Reading the interface of an antibody Fv against a Mesorhizobium DUF1036 protein

The starting design was an antibody Fv modelled against a DUF1036 domain-containing protein from an unclassified Mesorhizobium, possibly just one domain of it. All structures and binding outcomes here were computed, and none was measured.

Target: MWVAGENAKRRSCPSMECGIVGMLFYRETVIVYETDHEWSRITGYSNAGCYKGESTFVESGRNDCSKENGISNGKFAEWVRSDFLAPAKPPYEPEIEG

Starting Fv: VH: EVQLQQSGAELVRPGALVKLSCKASGFTLSSSYLHWVKQRPEQGLELIGWILARRGKTIYDPKFQDKASITADTSSNTAYLQLSSLTSEDTAVYYCAREQDGSLAYWGQGTTLTVSS VL: DIKMTQSPSSMSASLGESVTITCKASRDILKTLSWYQQKPWKSPKTLIYYSDYLADGVPSRFSGSGSGQDYSLTISSLESDDTATYYCLQDARNPYTFGSGTKLELK

Predicted structure:
């Protein structure tokens, strides 16, 4: 799957309330492992960087190492809204057509 | 309670430099996407850019790339917008805003900048 | 930059009517569109995010819809408090771009 936007947030769980780990680059490729309604999981489950009950990998939003934030046994996966993913390569550059 | 408190109005001459501030309370500024927005009189809203200080990341609209500098001081929980080489085109209200949950959910009260000769 | 074409630029409507404001993006913005209300001398306030999600504390007479390039905000049962300027914002791509605004006045 191809990323079709620049500000696709990678989140610790499939919800707008989950912590933000980072963003995806326009036209990069990701593997979709599963979907949950409007969300696609794009990674396996790996170390969430927990230290004193908080994830050091979460860069914005809630960062607690709890199941409510998608972190179980110190691990999470990364989720993105499925709307940002496309099966075909997006245009080289977003240009306004006159 | 989340609040963004902006610095007071500025009256400056063309060619000068100004630094506007935005002090956050009720949240940690460095772990938030903090935006600066310009609104000229009788005109709409324009995004200048945003900062995520925790990662040292700053993004600008290209038309402001050589005009604006966005910084943050994590110890004072304060963001700054520096504008250089001021012209009458820079006369506007400037807002800071915190992005949350897919929108610019919290806004400062705005700072009026007047550039006059 | 993604150009956001917002229509109409201004409008008048009567209490109790429904009105619809539109934003058209120059490219697919993947439902990453939010709507704001701004009253004179005030900061903008979020109404809708991700095309059709109602922000907390916003009355249910506000609703959003759209996908791809075409988005709308509908205000049903207009109240006098709805006199304001309305803006859309896309954040699918940098830079984030606002629509030009719609000034709503009640007759």
């Amino acid at each position: 799957m191809w990323v079709a936007g620049e500000n696709a947030k990678r989140r610790s769980c499939p919800s707008m309330e989950c912590g933000i780990v980072g963003m995806l680059f326009y036209r990069e490729t990701v593997i979709v492992y599963e979907t949950d309604h409007e969300w696609s999981r794009i990674t396996g489950y790996s170390n969430a960087g927990c230290y004193k009950g908080e994830s050091t990998f979460v860069e914005s939003g809630r960062n607690d190492c709890s199941k409510e934030n998608g972190i179980s046994n110190g691990k999470f996966a990364e989720w993105v809204r499925s709307d940002f993913l496309a099966p075909a390569k997006p245009p080289y550059e977003p240009e306004i057509e006159g | 309670e989340v609040q963004l408190q902006q610095s007071g109005a500025e009256l400056v001459r063309p060619g000068a430099l100004v630094k506007l501030s935005c002090k956050a309370s009720g949240f940690t500024l460095s772990s938030s996407y903090l935006h600066w927005v310009k609104q000229r009189p009788e005109q709409g809203l324009e995004l200048i850019g945003w900062i995520l200080a925790r990662r040292g990341k700053t993004i600008y609209d290209p038309k402001f790339q050589d005009k604006a500098s966005i910084t943050a001081d994590t110890s004072s929980n304060t963001a700054y917008l520096q504008l250089s080489s001021l012209t009458s085109e820079d006369t506007a209200v400037y807002y800071c805003a915190r992005e949350q949950d897919g929108s610019l959910a919290y806004w400062g009260q705005g700072t009026t900048l007047t550039v006059s000769s | 930059d993604i150009k956001m074409t917002q229509s109409p630029s201004s409008m008048s409507a009567s209490l109790g009517e429904s009105v619809t404001i539109t934003c058209k993006a120059s490219r697919d913005i993947l439902k990453t569109l939010s709507w704001y209300q701004q009253k004179p001398w005030k900061s903008p306030k979020t109404l809708i995010y991700y095309s059709d999600y109602l922000a907390d504390g916003v009355p249910s007479r506000f609703s959003g819809s759209g996908s791809g390039q075409d988005y709308s905000l509908t205000i049903s049962s207009l109240e006098s408090d709805d006199t304001a300027t309305y803006y859309c914002l896309q954040d699918a791509r940098n830079p984030y771009t606002f629509g030009s605004g719609t000034k709503l006045e009640l007759k």

Numbering is sequential along each chain. Binder residues are marked VH or VL, and unmarked residues are the target's.

VH Y33 lay across K9, I20, M23 and S60, VH E99 paired with K9, and CDR-H2 gathered around E59. On the light side, CDR-L3 hydrogen-bonded to the loop carrying E6 and N7, CDR-L1 rested on A4 and F84, and CDR-L2 reached M16, E38 and R81. Each trial was compared with the reference, meaning the best design so far.

1. With VH R55L, binding would probably be severely compromised. This CDR-H2 arginine had packed against E59 and formed a salt bridge with it. Leucine offers a carbon chain but nothing for a carboxylate to pair with, which likely explains why the variant could not be placed reliably on the target.

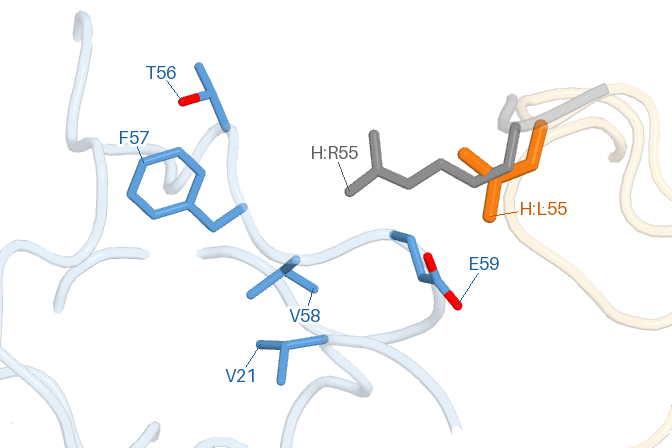
VH R55L near target V58 and E59, with the old side chain in gray, the new one in orange and target residues in blue. Dashes in these pictures mark polar contacts in a single prediction; only those that persist from model to model count as bonds in the text.

2. For VL L30H/Y53I/N94Y, the predicted verdict was heavy impairment. VL L30 had packed on A4 and F84, VL Y53 had hydrogen-bonded to E38, and VL N94 had bonded to N7 and, through backbone, to E6. No dependable pose emerged. All three light-chain CDRs changed together, so the damage could not be assigned to one edit.

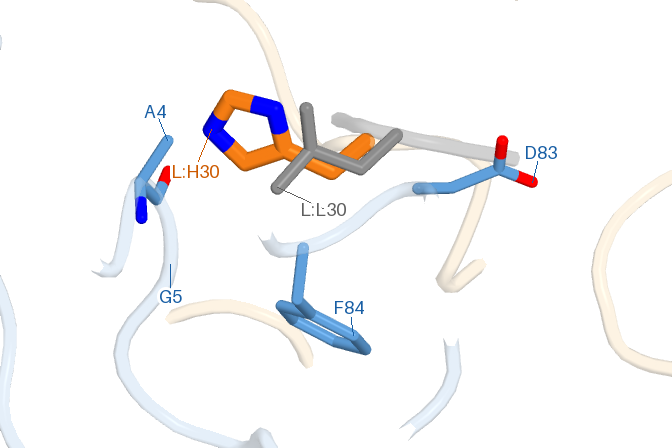
VL L30H with target A4, G5, D83 and F84.

3. VL K31P was computed to be strongly detrimental to binding. The CDR-L1 lysine had only grazed D83, so its contacts hardly explain the lack of a convincing complex. Proline restricts the backbone and removes an amide hydrogen, and it may have distorted the loop that positions VL L30.

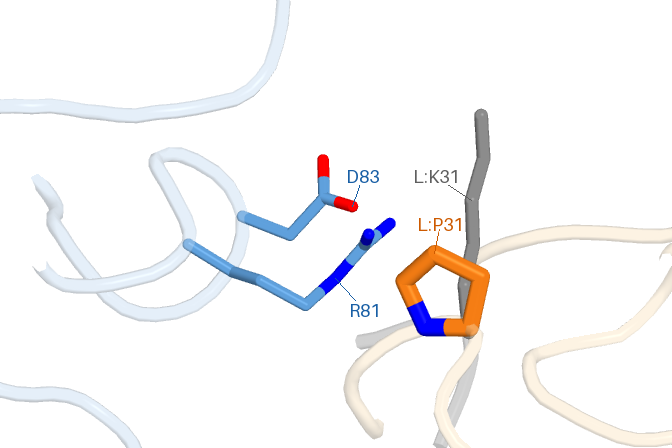
VL K31P laid onto the reference pose, near target R81 and D83.

4. Given VH Y33L with VL R27Y/Y96K, binding would probably be little changed, and the edits were not kept. VH L33 retained the packing on M23 but gave up K9, I20, S60 and the tyrosine's hydrogen bond to E59. VL K96 only brushed N7, where tyrosine had packed. Meanwhile VL Y27 settled on P91 and P94, in a stretch the arginine had merely skimmed, VL D91 gained a hydrogen bond to N7, and VL R93 a salt bridge with E6. Gains and losses may have cancelled.

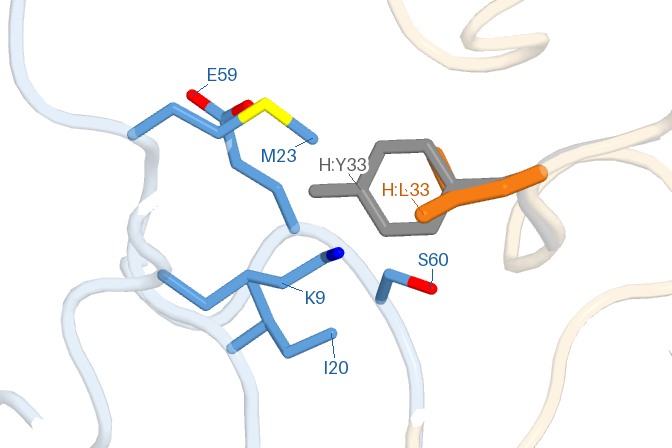
VH Y33L among target K9, I20, M23, E59 and S60.

5. The computed verdict on VH E99Q was a steep loss of binding, with no trustworthy pose. The CDR-H3 glutamate had formed a salt bridge with K9, on a target strand. Glutamine has almost the same shape and can still hydrogen-bond, so the negative charge was probably what mattered.

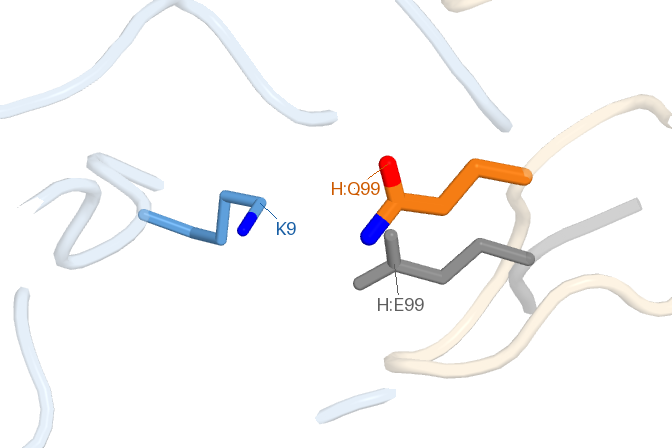
VH E99Q beside target K9.

6. VH R54K/E99K with VL R27A was predicted to be very harmful. VH R54 had packed on E59 and bonded to the backbone of V58, while VL R27 had only skimmed E93 through I96. The variant found no reliable placement. VH E99K was the natural suspect, since it set a positive charge opposite K9 where even a neutral residue had fared badly, but it was not tested alone.

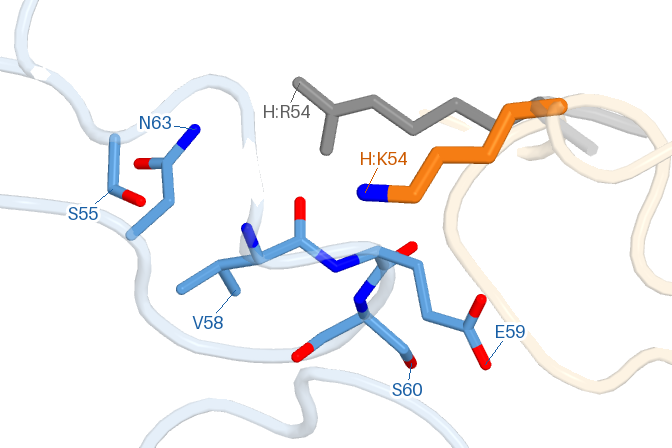
VH R54K laid onto the reference pose, near target V58, E59 and S60.

7. With VL L30K, binding would probably be badly weakened. Leucine had sat against A4 and the ring of F84, and the lysine variant gave no credible complex. A flexible, charged side chain is presumably a poor substitute for a branched hydrocarbon on that nonpolar patch.

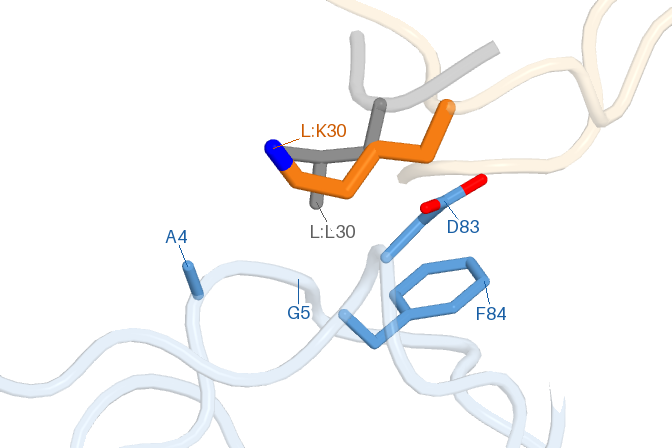
VL L30K with target A4, G5, D83 and F84.

8. For VH Y33I/D101E with VL Y96A, the predicted verdict was severe impairment, without a dependable pose. The edits replaced the broad contact of VH Y33, removed the ring that VL Y96 laid on N7, and lengthened an acidic CDR-H3 residue that had grazed M16 and E17. Both tyrosines had also been replaced in trial 4 at little net cost, so the particular replacements or the accompanying edits probably made the difference.

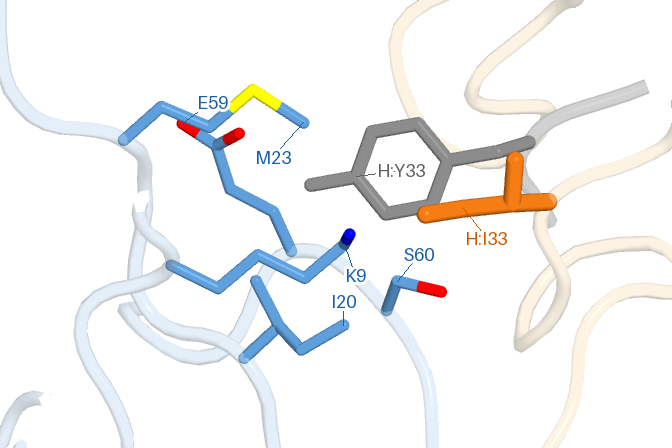
VH Y33I among target K9, I20, M23, E59 and S60.

9. On its own, VH Y33N was computed to be highly detrimental, and the complex could not be modelled with confidence. Asparagine is short and polar, and likely could not cover the surface that tyrosine had spanned from K9 to S60. Leucine had at least held onto M23 in trial 4, which suggests a need for suitably shaped hydrophobic bulk at this CDR-H1 position.

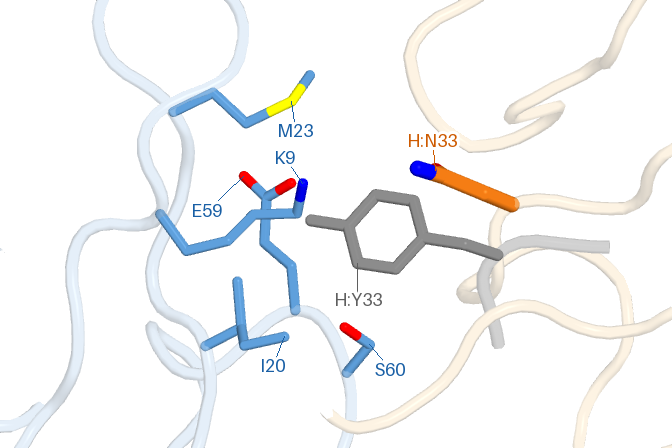
VH Y33N among target K9, I20, M23, E59 and S60.

10. If VL D91R were made, binding would probably suffer greatly. The CDR-L3 aspartate had engaged N7 through a backbone hydrogen bond, which does not by itself explain why no reliable pose was found. A long, positive side chain may have crowded the loop or been repelled by nearby K9.

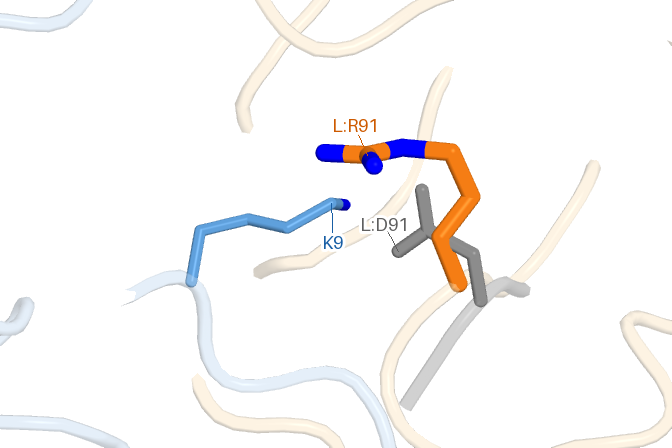
VL D91R laid onto the reference pose, near target K9.

11. The predicted verdict on VL Y50V was a clear improvement, and this variant became the reference. Valine packed on M16 and R81, just as the CDR-L2 tyrosine had. The gains came elsewhere: VL T32 hydrogen-bonded to R81, VL L30 added a backbone hydrogen bond with it, and VL K3 touched G98. The smaller side chain may have made room for R81 to meet CDR-L1.

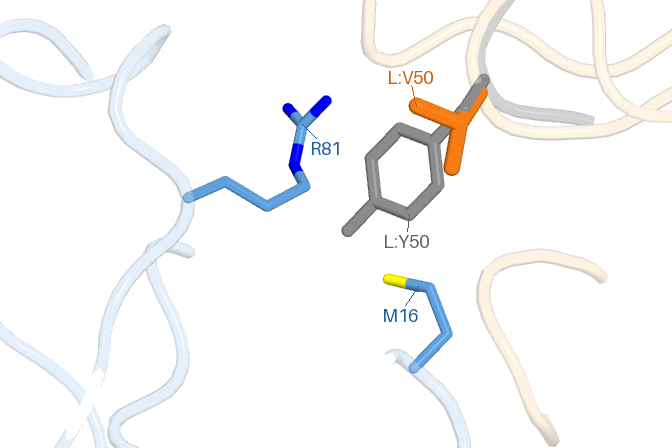
VL Y50V with target M16 and R81.

12. VH D101Q with VL R27W/R93Y was computed to be beneficial, and all three edits joined VL Y50V in the reference. VH Q101 packed on M16 and E17, perhaps because it no longer brought a negative charge toward that glutamate. VL W27 lay on P91, P94 and E95, echoing the tyrosine of trial 4; proline rings make good partners for aromatic faces. VL Y93 lost the arginine's hydrogen bond to Y26, but kept the bond to the A4 backbone and the packing on E6 and Y26, while adding G5 and P94. VL Y49 also reached M16, and VL K3 left G98. No single edit could be credited.

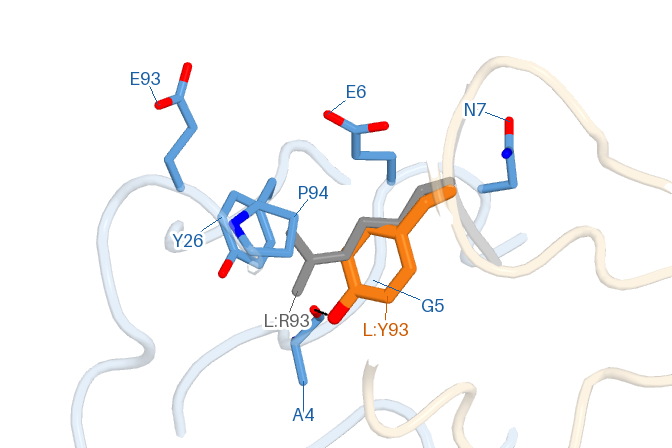
VL R93Y with target A4, G5, E6, Y26 and P94.

13. With VL Y53R, binding would probably stay about the same, so the tyrosine remained. Its hydrogen bond to E38 became a salt bridge, but the arginine also sat close to the positive R81, and VL Y49 lost its packing on M16. Those costs plausibly offset the new charge pair.

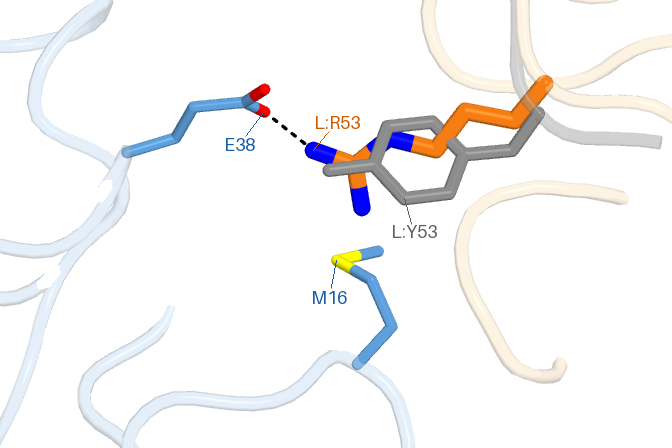
VL Y53R near target M16 and E38.

14. For VH S31N, the predicted verdict was no real change, and the reference stood. Asparagine kept the backbone hydrogen bond to S60 and added a main-chain to main-chain bond with G61. With CDR-H1 engaging this loop through backbone, the choice between two small polar side chains apparently mattered little.

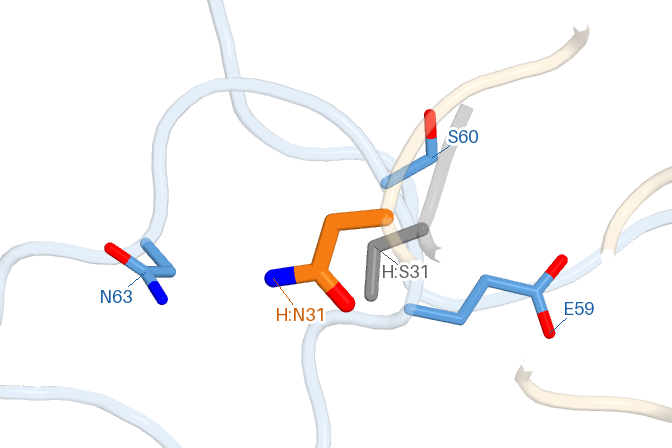
VH S31N near target E59, S60 and N63.

15. VL L30G was computed to be very damaging, leaving no convincing pose. In the reference, leucine packed on A4, D83 and F84 and made a backbone hydrogen bond with R81. Glycine removes that packing and can loosen the loop. Taken with lysine, and less directly histidine, this pointed to a need for a substantial nonpolar side chain.

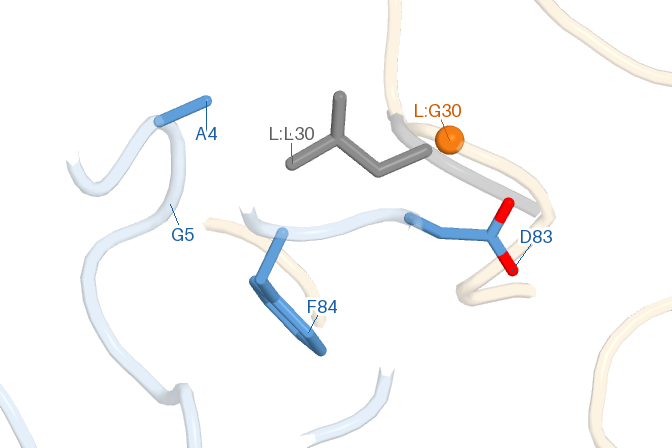
VL L30G laid onto the reference pose, near target A4, D83 and F84.

16. If VH L52F were made, binding would probably be improved, and the edit was carried into the reference. By then the CDR-H2 leucine was only brushing E59, whereas phenylalanine packed on both E59 and S60. VH R54 shifted its hydrogen bonding from the backbone of T56 and V58 to that of E59, and VH Y33 lost contact with S60. The larger ring seems to have covered this loop well enough to outweigh those losses.

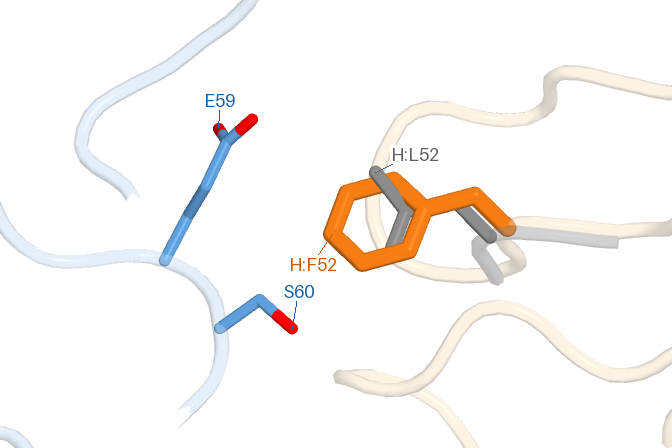
VH L52F with target E59 and S60.

17. The computed verdict on VH R54N was essentially no change, and arginine stayed. It had packed on E59 and bonded to its backbone, while the shorter asparagine made no consistent contact with the target. Those interactions therefore seemed dispensable in this background, unlike the salt bridge of neighbouring VH R55 in trial 1.

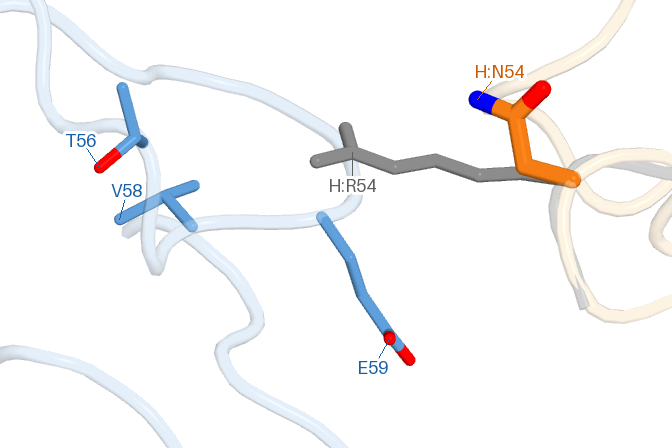
VH R54N near target T56, V58 and E59.

The best design overall came from trial 16 and carried VH L52F/D101Q with VL R27W/Y50V/R93Y. Its interface was modelled with confidence, and it was predicted to bind far better than the start.

Final Fv: VH: EVQLQQSGAELVRPGALVKLSCKASGFTLSSSYLHWVKQRPEQGLELIGWIFARRGKTIYDPKFQDKASITADTSSNTAYLQLSSLTSEDTAVYYCAREQQGSLAYWGQGTTLTVSS VL: DIKMTQSPSSMSASLGESVTITCKASWDILKTLSWYQQKPWKSPKTLIYVSDYLADGVPSRFSGSGSGQDYSLTISSLESDDTATYYCLQDAYNPYTFGSGTKLELK

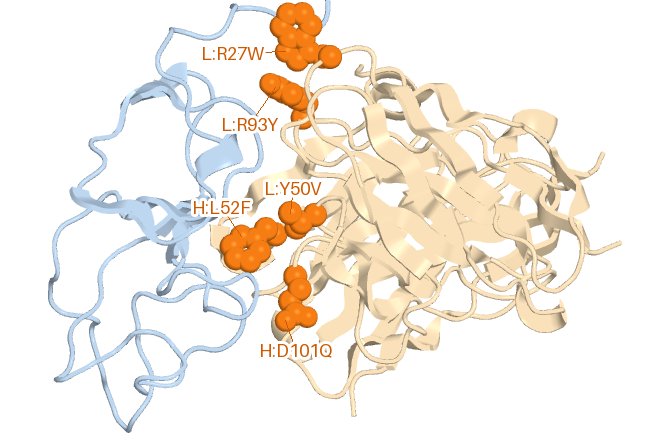
The final complex, with the target in pale blue, the binder in pale orange and side chains that differ from the start as orange spheres.

For this target, the predictions favored two charge pairs: an acid at VH 99 for K9 and an arginine at VH 55 for E59. They also favored hydrophobic packing, with tyrosine at VH 33 over K9 and M23, leucine at VL 30 against A4 and F84, and phenylalanine at VH 52 on E59 and S60. At VL 50, a compact valine was preferred beside M16 and R81. Aromatics at VL 27 and VL 93 near the target's prolines, and a neutral glutamine at VH 101 beside E17, were favored as a set. VL D91, A92 and N94 supplied the hydrogen bonds to E6 and N7, while VH 31, VH 54 and VL 53 each tolerated the polar replacement tried alone there.

The predictions argued against neutralizing either charge pair, putting lysine or glycine at VL 30, shrinking VH 33 to a small polar residue, introducing proline at VL 31, or placing arginine at VL 91 near K9.